# Mutations in a nanobody designed against HPr

The target is the phosphocarrier protein HPr from Bacillota.

Target sequence: MTQRTVTIKTSLDARQAAYFVQTASKFNSEIQVSVEDKKINAKSIMGTIALNMKEGQTATIFADGADEALAVEELAAVLC

Starting nanobody, numbered sequentially along the chain: EVQLVESGGGLVQAGGSLRLSCVASGITLGNGLVAWYRQPPGNERDWVATIDGSETAYADSVKGRFTVSRDNAKNTLYLQMNSLEPEDTATYYCWDYRYDIWGQGTLVTVSS

A model of the two together, with the target as the first chain:
């Protein structure tokens, strides 16, 4: 299990949220994202949209699985 | 031709209500994810509400005031907006996740 915290560089519009979910879905790890006391499954488009990620917020990515290190690295890159 | 067309916008006084419609053609909305976004004058487009299957989610600023729903027989997404505030003034857009398409928008103006 690993985690990584990033500052969101660009607010996630609908297309960026879809891309984030598609990226997360490539990995076998269980993945969650936390922003301001909300924690959701990164592979859920409903949950990701509902986080309503804005530029300047802090997001923490949690991954648990065989590909956890690559998962957090690639998802952090989508956000920053 | 695939398109989403919003309607129902207009001028309303604070405290009032409006019901927006988003009619899909060329695709079937079905039980897929569709969402409402809004763009206030001079600002970025912002998330309002989402419906996916029977699940719904709302931005904190609209919870308790707005209700998203759909009528699959009419291939239409709705947004019921109650207790409107001047801050709700924006162009409202619908978005379909699967096809990644937007409507042209409908303007809502809430006067104080």
């Amino acid at each position: 299990m690993t985690q990584r915290t990033v500052t969101i560089k660009t607010s996630l519009d609908a297309r960026q949220a879809a891309y984030f979910v598609q990226t997360a879905s490539k990995f076998n790890s269980e993945i969650q994202v936390s922003v301001e006391d909300k924690k959701i499954n990164a592979k859920s488009i409903m949950g990701t949209i509902a986080l309503n990620m804005k530029e300047g917020q802090t997001a923490t990515i949690f991954a648990d699985g065989a590909d956890e290190a690559l998962a957090v690295e690639e998802l952090a890159a989508v956000l920053c | 031709e695939v398109q989403l067309v919003e309607s129902g916008g207009g001028l309303v006084q604070a405290g009032g209500s409006l019901r927006l419609s988003c009619v899909a053609s060329g695709i079937t909305l079905g039980n897929g994810l569709v969402a409402w976004y809004r763009q206030p004058p001079g600002n970025e487009r912002d998330w309002v509400a989402t419906i996916d299957g029977s699940e719904t989610a709302y931005a904190d600023s609209v919870k308790g005031r707005f209700t998203v729903s759909r009528d699959n027989a009419k291939n239409t997404l709705y947004l019921q907006m109650n207790s409107l505030e001047p801050e709700d003034t924006a162009t409202y857009y619908c978005w379909d996740y699967r096809y990644d398409i937007w409507g042209q928008g409908t303007l809502v103006t809430v006067s104080s």

All structures and binding outcomes described here are computed predictions, and none comes from an experiment.

## 1. Y97->L

With Y97->L in CDR3, predicted binding is weaker than for the starting design. The tyrosine lies against the target's helical residues A18 and I45, whereas leucine reaches only I45. A flat ring may suit this surface better than a branched chain. Binder D52 gains contact with target M46, but the starting sequence remains the working design.

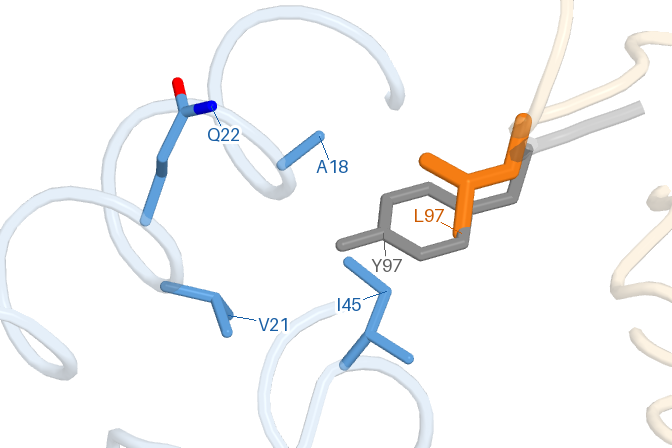
Y97->L near target A18, V21, Q22 and I45, with the old side chain gray, the new one orange and target residues blue. Here and below, any dashes link polar atoms that lie close in one sampled model; the text goes by what most predictions agree on, which may be fewer bonds.

## 2. N31->D/D52->E

Predicted affinity increases with N31->D/D52->E, and this mutant becomes the working design. Binder position 31, in CDR1, makes no lasting contact as either residue. In CDR2, D52 grazes target M46, and the longer glutamate grazes I45 as well, while binder L33 loses target I49. These small shifts neither explain the gain nor show which mutation supplies it.

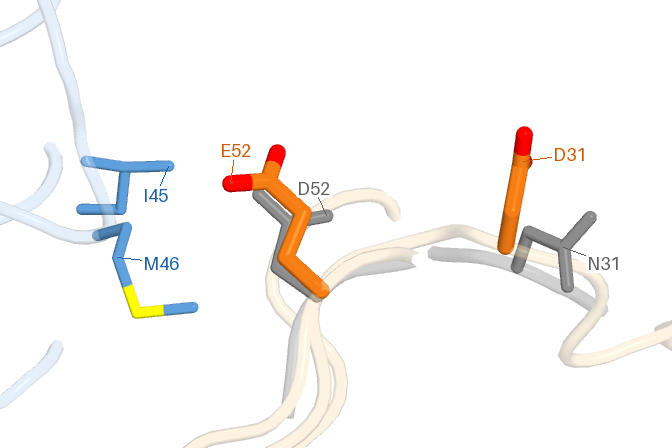
D52->E and N31->D, shown with target I45 and M46.

## 3. A57->I/Y97->E

The pair A57->I/Y97->E is expected to hurt considerably and is not kept. In CDR2, isoleucine turns the alanine's light contact with target M46 and A50 into close packing, and binder E52 also settles against M46. Glutamate at 97, however, loses target A18 and only brushes I45. A charge on this nonpolar patch is a plausible cost, though the two mutations cannot be separated.

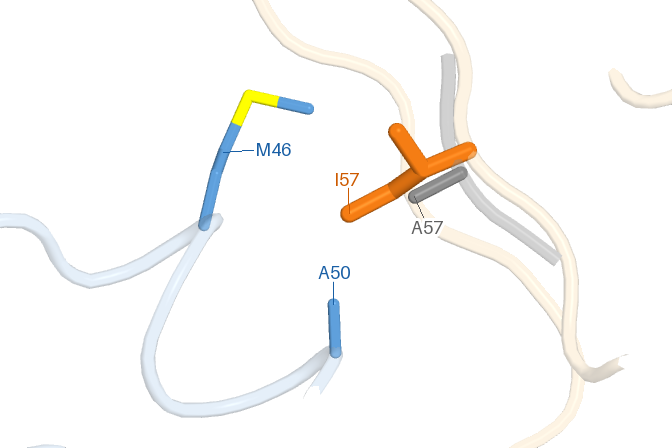
A57->I beside target M46 and A50.

## 4. Y97->H

Y97->H leaves predicted binding essentially unchanged, so the working design keeps tyrosine. Histidine holds target I45 but lets go of A18, and binder L33 regains target I49. Leucine also lost A18 and fared worse, which suggests that ring shape matters more than that particular contact.

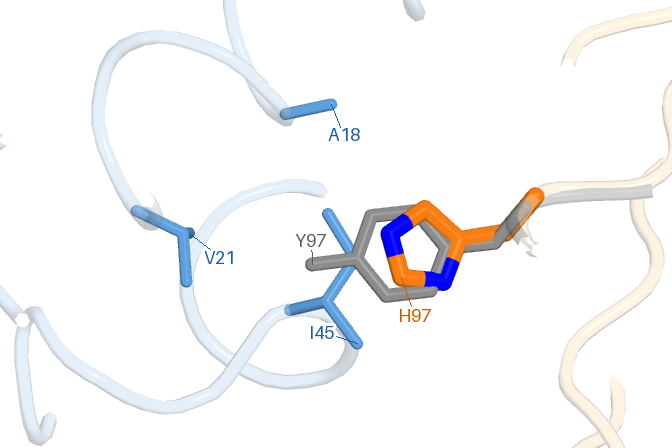
Y97->H near target A18, V21 and I45.

## 5. A57->L

Predicted affinity decreases sharply with A57->L, which is set aside. Leucine rests against target M46 and gives up the alanine's faint contact with A50, while binder E52 also closes on M46. The contacts do not account for so large a loss, but they show that more packing need not improve a prediction.

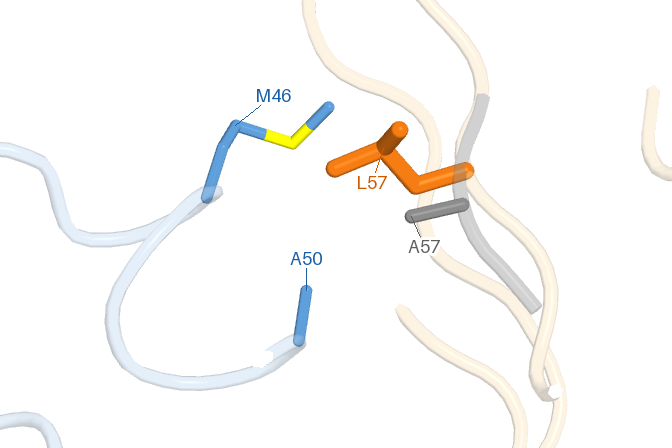
A57->L beside target M46 and A50.

## 6. E55->N/Y97->F/D100->E

For E55->N/Y97->F/D100->E, predicted binding is weaker, and the working design stands. Binder position 55, in CDR2, still skims target M46, phenylalanine preserves the contacts with target A18 and I45, and binder E52 gains packing with M46. The clearest change is in CDR3, where D100 lies against target R15 and forms a salt bridge with it, but E100 only grazes target A18 and Q22. No single mutation can be blamed.

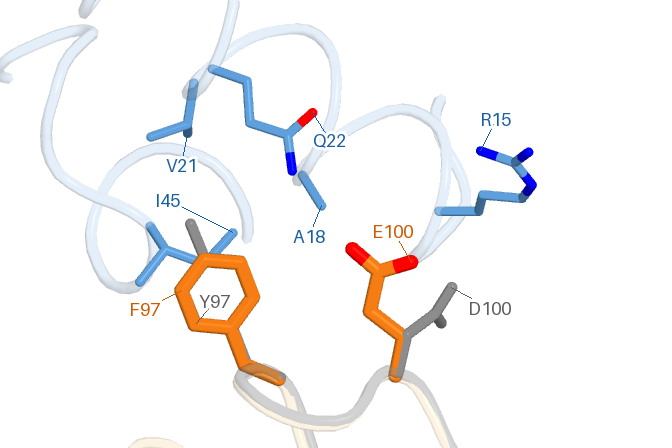
Y97->F and D100->E with target R15, A18, V21, Q22 and I45.

## 7. E55->D/D100->N

E55->D/D100->N lowers predicted affinity and is not carried forward. Binder residue 55 remains in marginal contact with target M46. Asparagine at 100 is close to aspartate in size but uncharged, so it loses the salt bridge and merely brushes target R15. Giving up that pairing with nothing in return may be the cost, although E55->D could contribute.

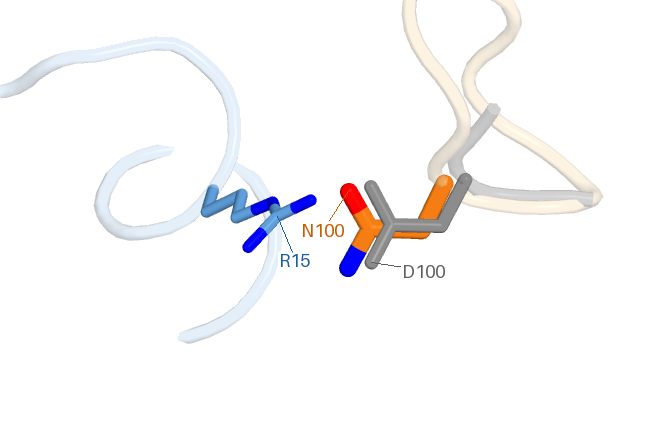
D100->N next to target R15.

## 8. T50->W

T50->W makes predicted binding much weaker and is discarded. The small CDR2 threonine sits against target M46, and with tryptophan in its place the nanobody cannot be positioned reliably on the target. The large indole probably has no room against this helix.

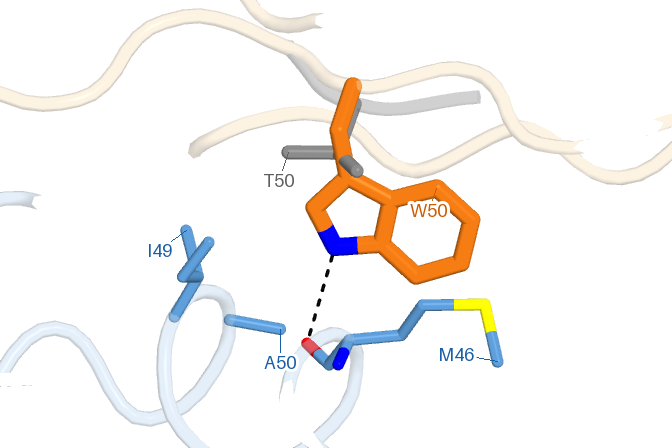
T50->W with target M46, I49 and A50.

## 9. Y97->A

Truncation by Y97->A causes a large decrease in predicted affinity, and tyrosine stays. Alanine holds neither target A18 nor I45, and the nearby binder D100 loses its packing against target R15. The ring at 97 appears to cover the nonpolar patch and may also steady the rest of CDR3.

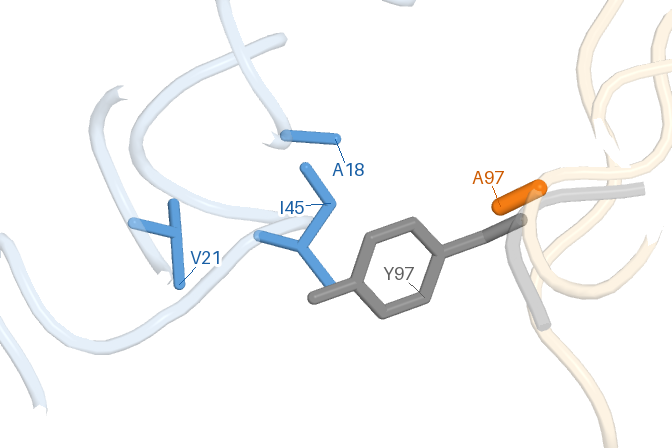
Y97->A near target A18, V21 and I45.

## 10. D100->Q

With D100->Q, predicted binding is stronger, and the mutation joins the working design. Glutamine trades the salt bridge with target R15 for light contacts with R15, A18 and Q22. Binder W95 gains target A18, while the framework salt bridge from binder D60 to target K38 disappears. Neither ion pair therefore seems essential. A long, neutral side chain may let CDR3 sit better than the shorter or charged alternatives do.

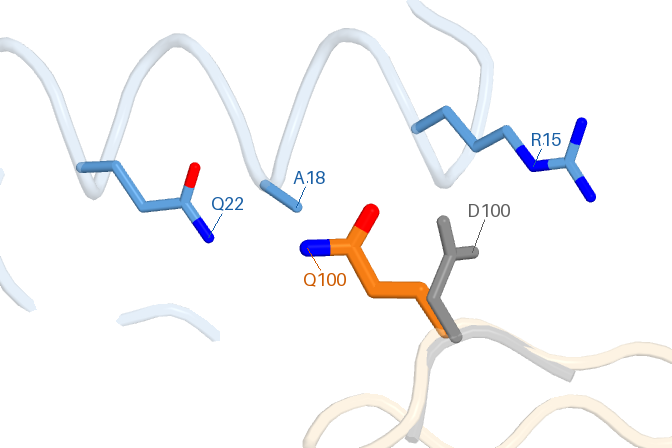
D100->Q with target R15, A18 and Q22.

## 11. L33->V/E52->L/Y97->D

L33->V/E52->L/Y97->D is expected to hurt severely and is dropped. In the working design, CDR1 residue L33 covers target I45 and M46, E52 leans on M46, and Y97 covers A18 and I45. The mutant has no dependable binding arrangement. Shortening L33 while replacing the ring with a charge could strip the cover from target I45, but the individual effects are unknown.

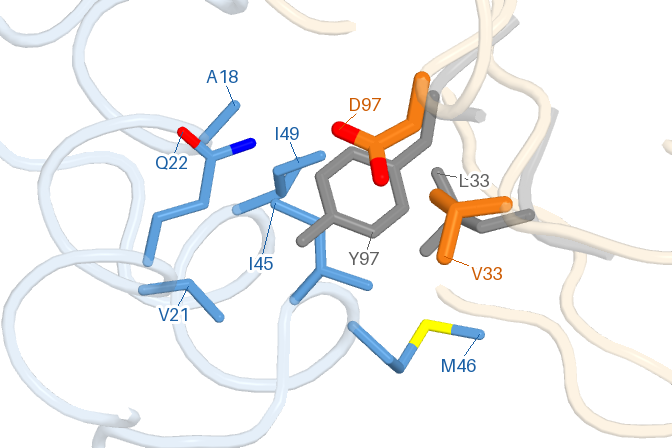
Y97->D and L33->V laid onto the earlier design's pose, with target A18, V21, Q22, I45, M46 and I49.

## 12. A57->L

Made now alongside Q100, A57->L again weakens predicted binding, though less severely, and alanine is retained. As before, leucine meets target M46 and leaves A50. Binder framework residue E44 gains a hydrogen bond to S11 in a target loop. The contacts again offer no clear reason for the loss.

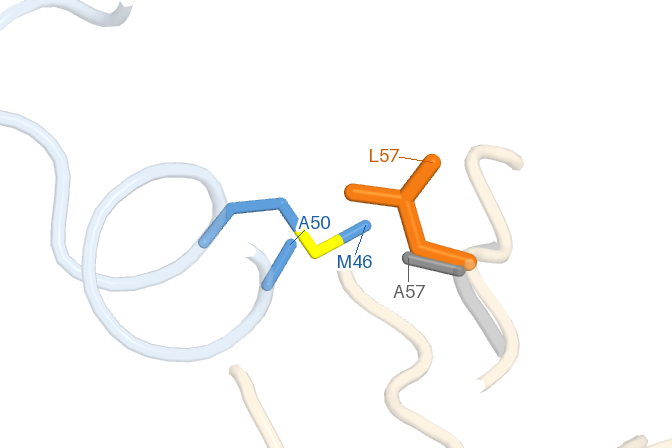
A57->L near target M46 and A50.

## 13. L33->Y/Y97->F

Predicted affinity falls steeply with L33->Y/Y97->F, leaving the working design as it is. Both original residues contact target I45, with L33 also on M46 and Y97 on A18, but the mutant's placement is uncertain. Since F97 preserved its contacts in mutant 6, crowding by the tyrosine at 33 is the likelier cause, although it is not isolated.

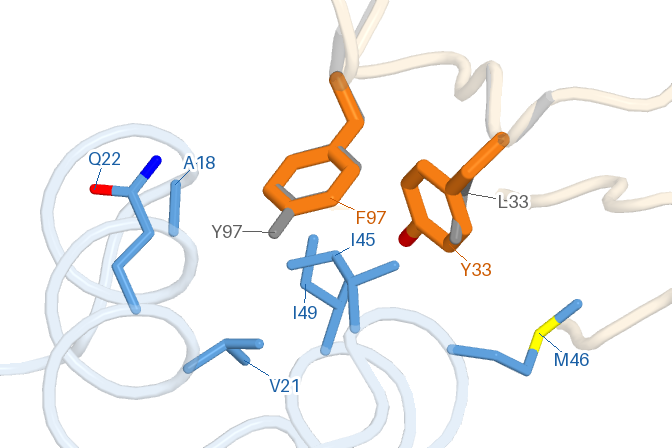
Y97->F and L33->Y with target A18, V21, Q22, I45, M46 and I49.

## 14. D31->N

The reversion D31->N has no appreciable effect on predicted binding, and D31 is kept. Neither side chain at this CDR1 position engages the target consistently. This points to D52->E as the useful part of mutant 2, with the caveat that the background now includes Q100.

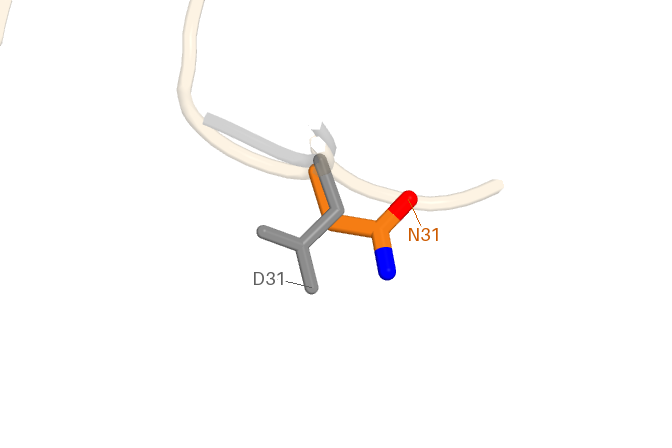
D31->N, with no target residue close enough to be drawn.

## 15. Y97->F/Q100->D

Predicted binding is far weaker for Y97->F/Q100->D, which is not adopted. Phenylalanine still covers target A18 and I45, and aspartate restores the salt bridge with target R15, but binder W95 loses A18. Undoing the gain of mutant 10 probably explains part of the decrease, and removing the tyrosine hydroxyl may add to it.

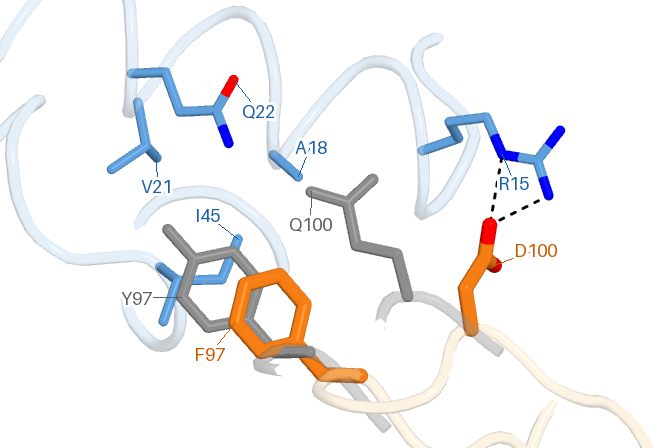
Y97->F and Q100->D with target R15, A18, V21, Q22 and I45.

## 16. V34->H/A57->L/Y97->H

V34->H/A57->L/Y97->H increases predicted affinity, and all three mutations enter the working design. Binder position 34, in CDR1, has no persistent target contact before or after. L57 lies against target M46, and H97 now covers both target A18 and I45, although binder W95 loses A18.

The framework also engages further. Binder Y37 gains packing against target D13 and a hydrogen bond to the A14 backbone, and binder E44 bonds to target S11. Alone, A57->L was unfavorable and Y97->H neutral, while V34->H is untested by itself. The gain may come from H34 acting indirectly or from the combination reseating the nanobody.

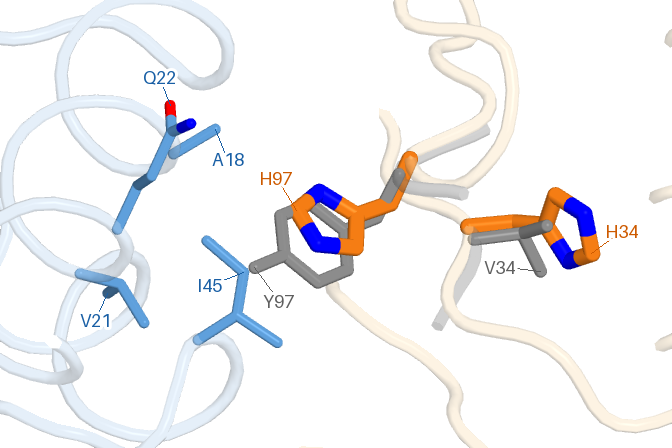
Y97->H and V34->H, shown with target A18, V21, Q22 and I45.

## 17. L33->T/T50->Y/W95->Q

A large loss of predicted affinity follows L33->T/T50->Y/W95->Q, and the mutant is rejected. It alters the binder residues covering target I45 and M46 (L33), M46 (T50), and A14 and R15 (W95), and no credible complex emerges. Two nonpolar side chains become smaller and polar, while the ring at 50 recalls the poorly tolerated tryptophan. Any of these could be responsible.

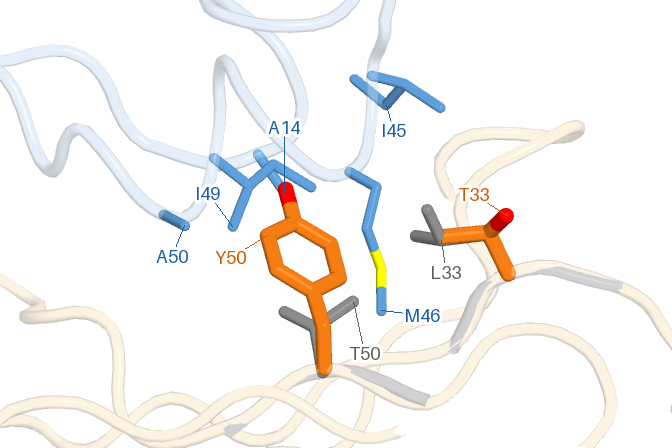
T50->Y and L33->T laid onto the earlier design's pose, with target A14, I45, M46, I49 and A50.

## 18. L33->F/E52->H/L57->I

L33->F/E52->H/L57->I is expected to hurt greatly and is not retained. Binder L33, E52 and L57 all contact target M46, with L33 also reaching I45, and the mutant yields no trustworthy orientation. Two new rings and a shifted branch may overcrowd the space around the methionine, though their roles cannot be told apart.

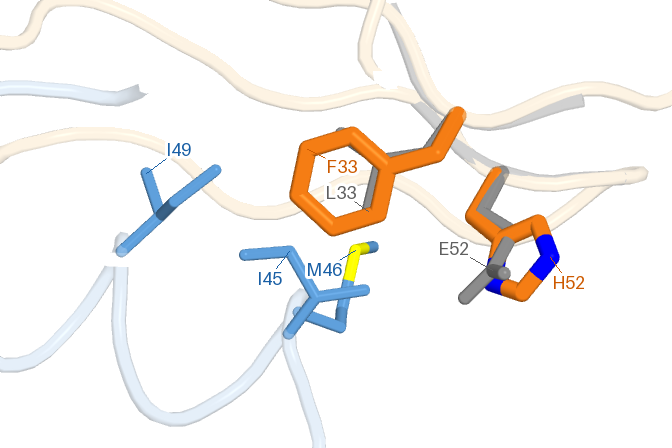
L33->F and E52->H laid onto the earlier design's pose, with target I45, M46 and I49.

## The final design and what the predictions favor

The best design overall is mutant 16, which carries N31->D/V34->H/D52->E/A57->L/Y97->H/D100->Q. Its predicted binding is much stronger than that of the start, and its interface is modelled with confidence.

Final sequence: EVQLVESGGGLVQAGGSLRLSCVASGITLGDGLHAWYRQPPGNERDWVATIEGSETLYADSVKGRFTVSRDNAKNTLYLQMNSLEPEDTATYYCWDHRYQIWGQGTLVTVSS

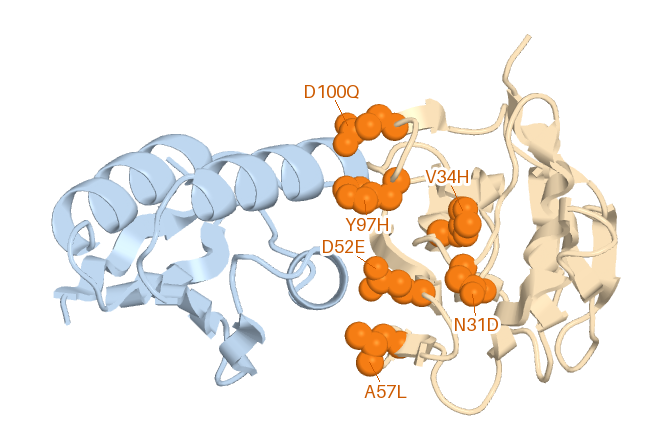
The final complex, with the target pale blue, the binder pale orange and side chains that differ from the start as orange spheres.

The predictions favor a close, uncrowded fit around the target's helical I45 and M46. Binder L33 covers both, while T50, E52 and L57 surround M46. Position 50 appears to need a small residue, and glutamate seems preferable to aspartate at 52. Leucine at 57 is favored only in the company of H34 and H97. Every mutant that replaces L33 fares badly, though always with other mutations present.

At target A18 and I45, the predictions favor tyrosine or histidine at binder position 97. Leucine and alanine do worse, and acidic residues and phenylalanine appear only in unfavorable combinations. At 100, neutral glutamine, whose backbone hydrogen-bonds to target R15 in the final model, is preferred to an aspartate salt bridge.

Aromatic residues carry much of the remaining interface, although none is tested alone. Binder W95 covers target A14 and R15, Y37 and W102 cover D13 and A14, and W47 covers I49, A50 and N52. At the target's loops, binder E44 hydrogen-bonds to S11, and binder D46 bonds to N52 and pairs with K54.

The changes to avoid, by these predictions, are a bulky ring at 50, loss of the ring at 97, replacement of L33, and enlargement of 57 on its own.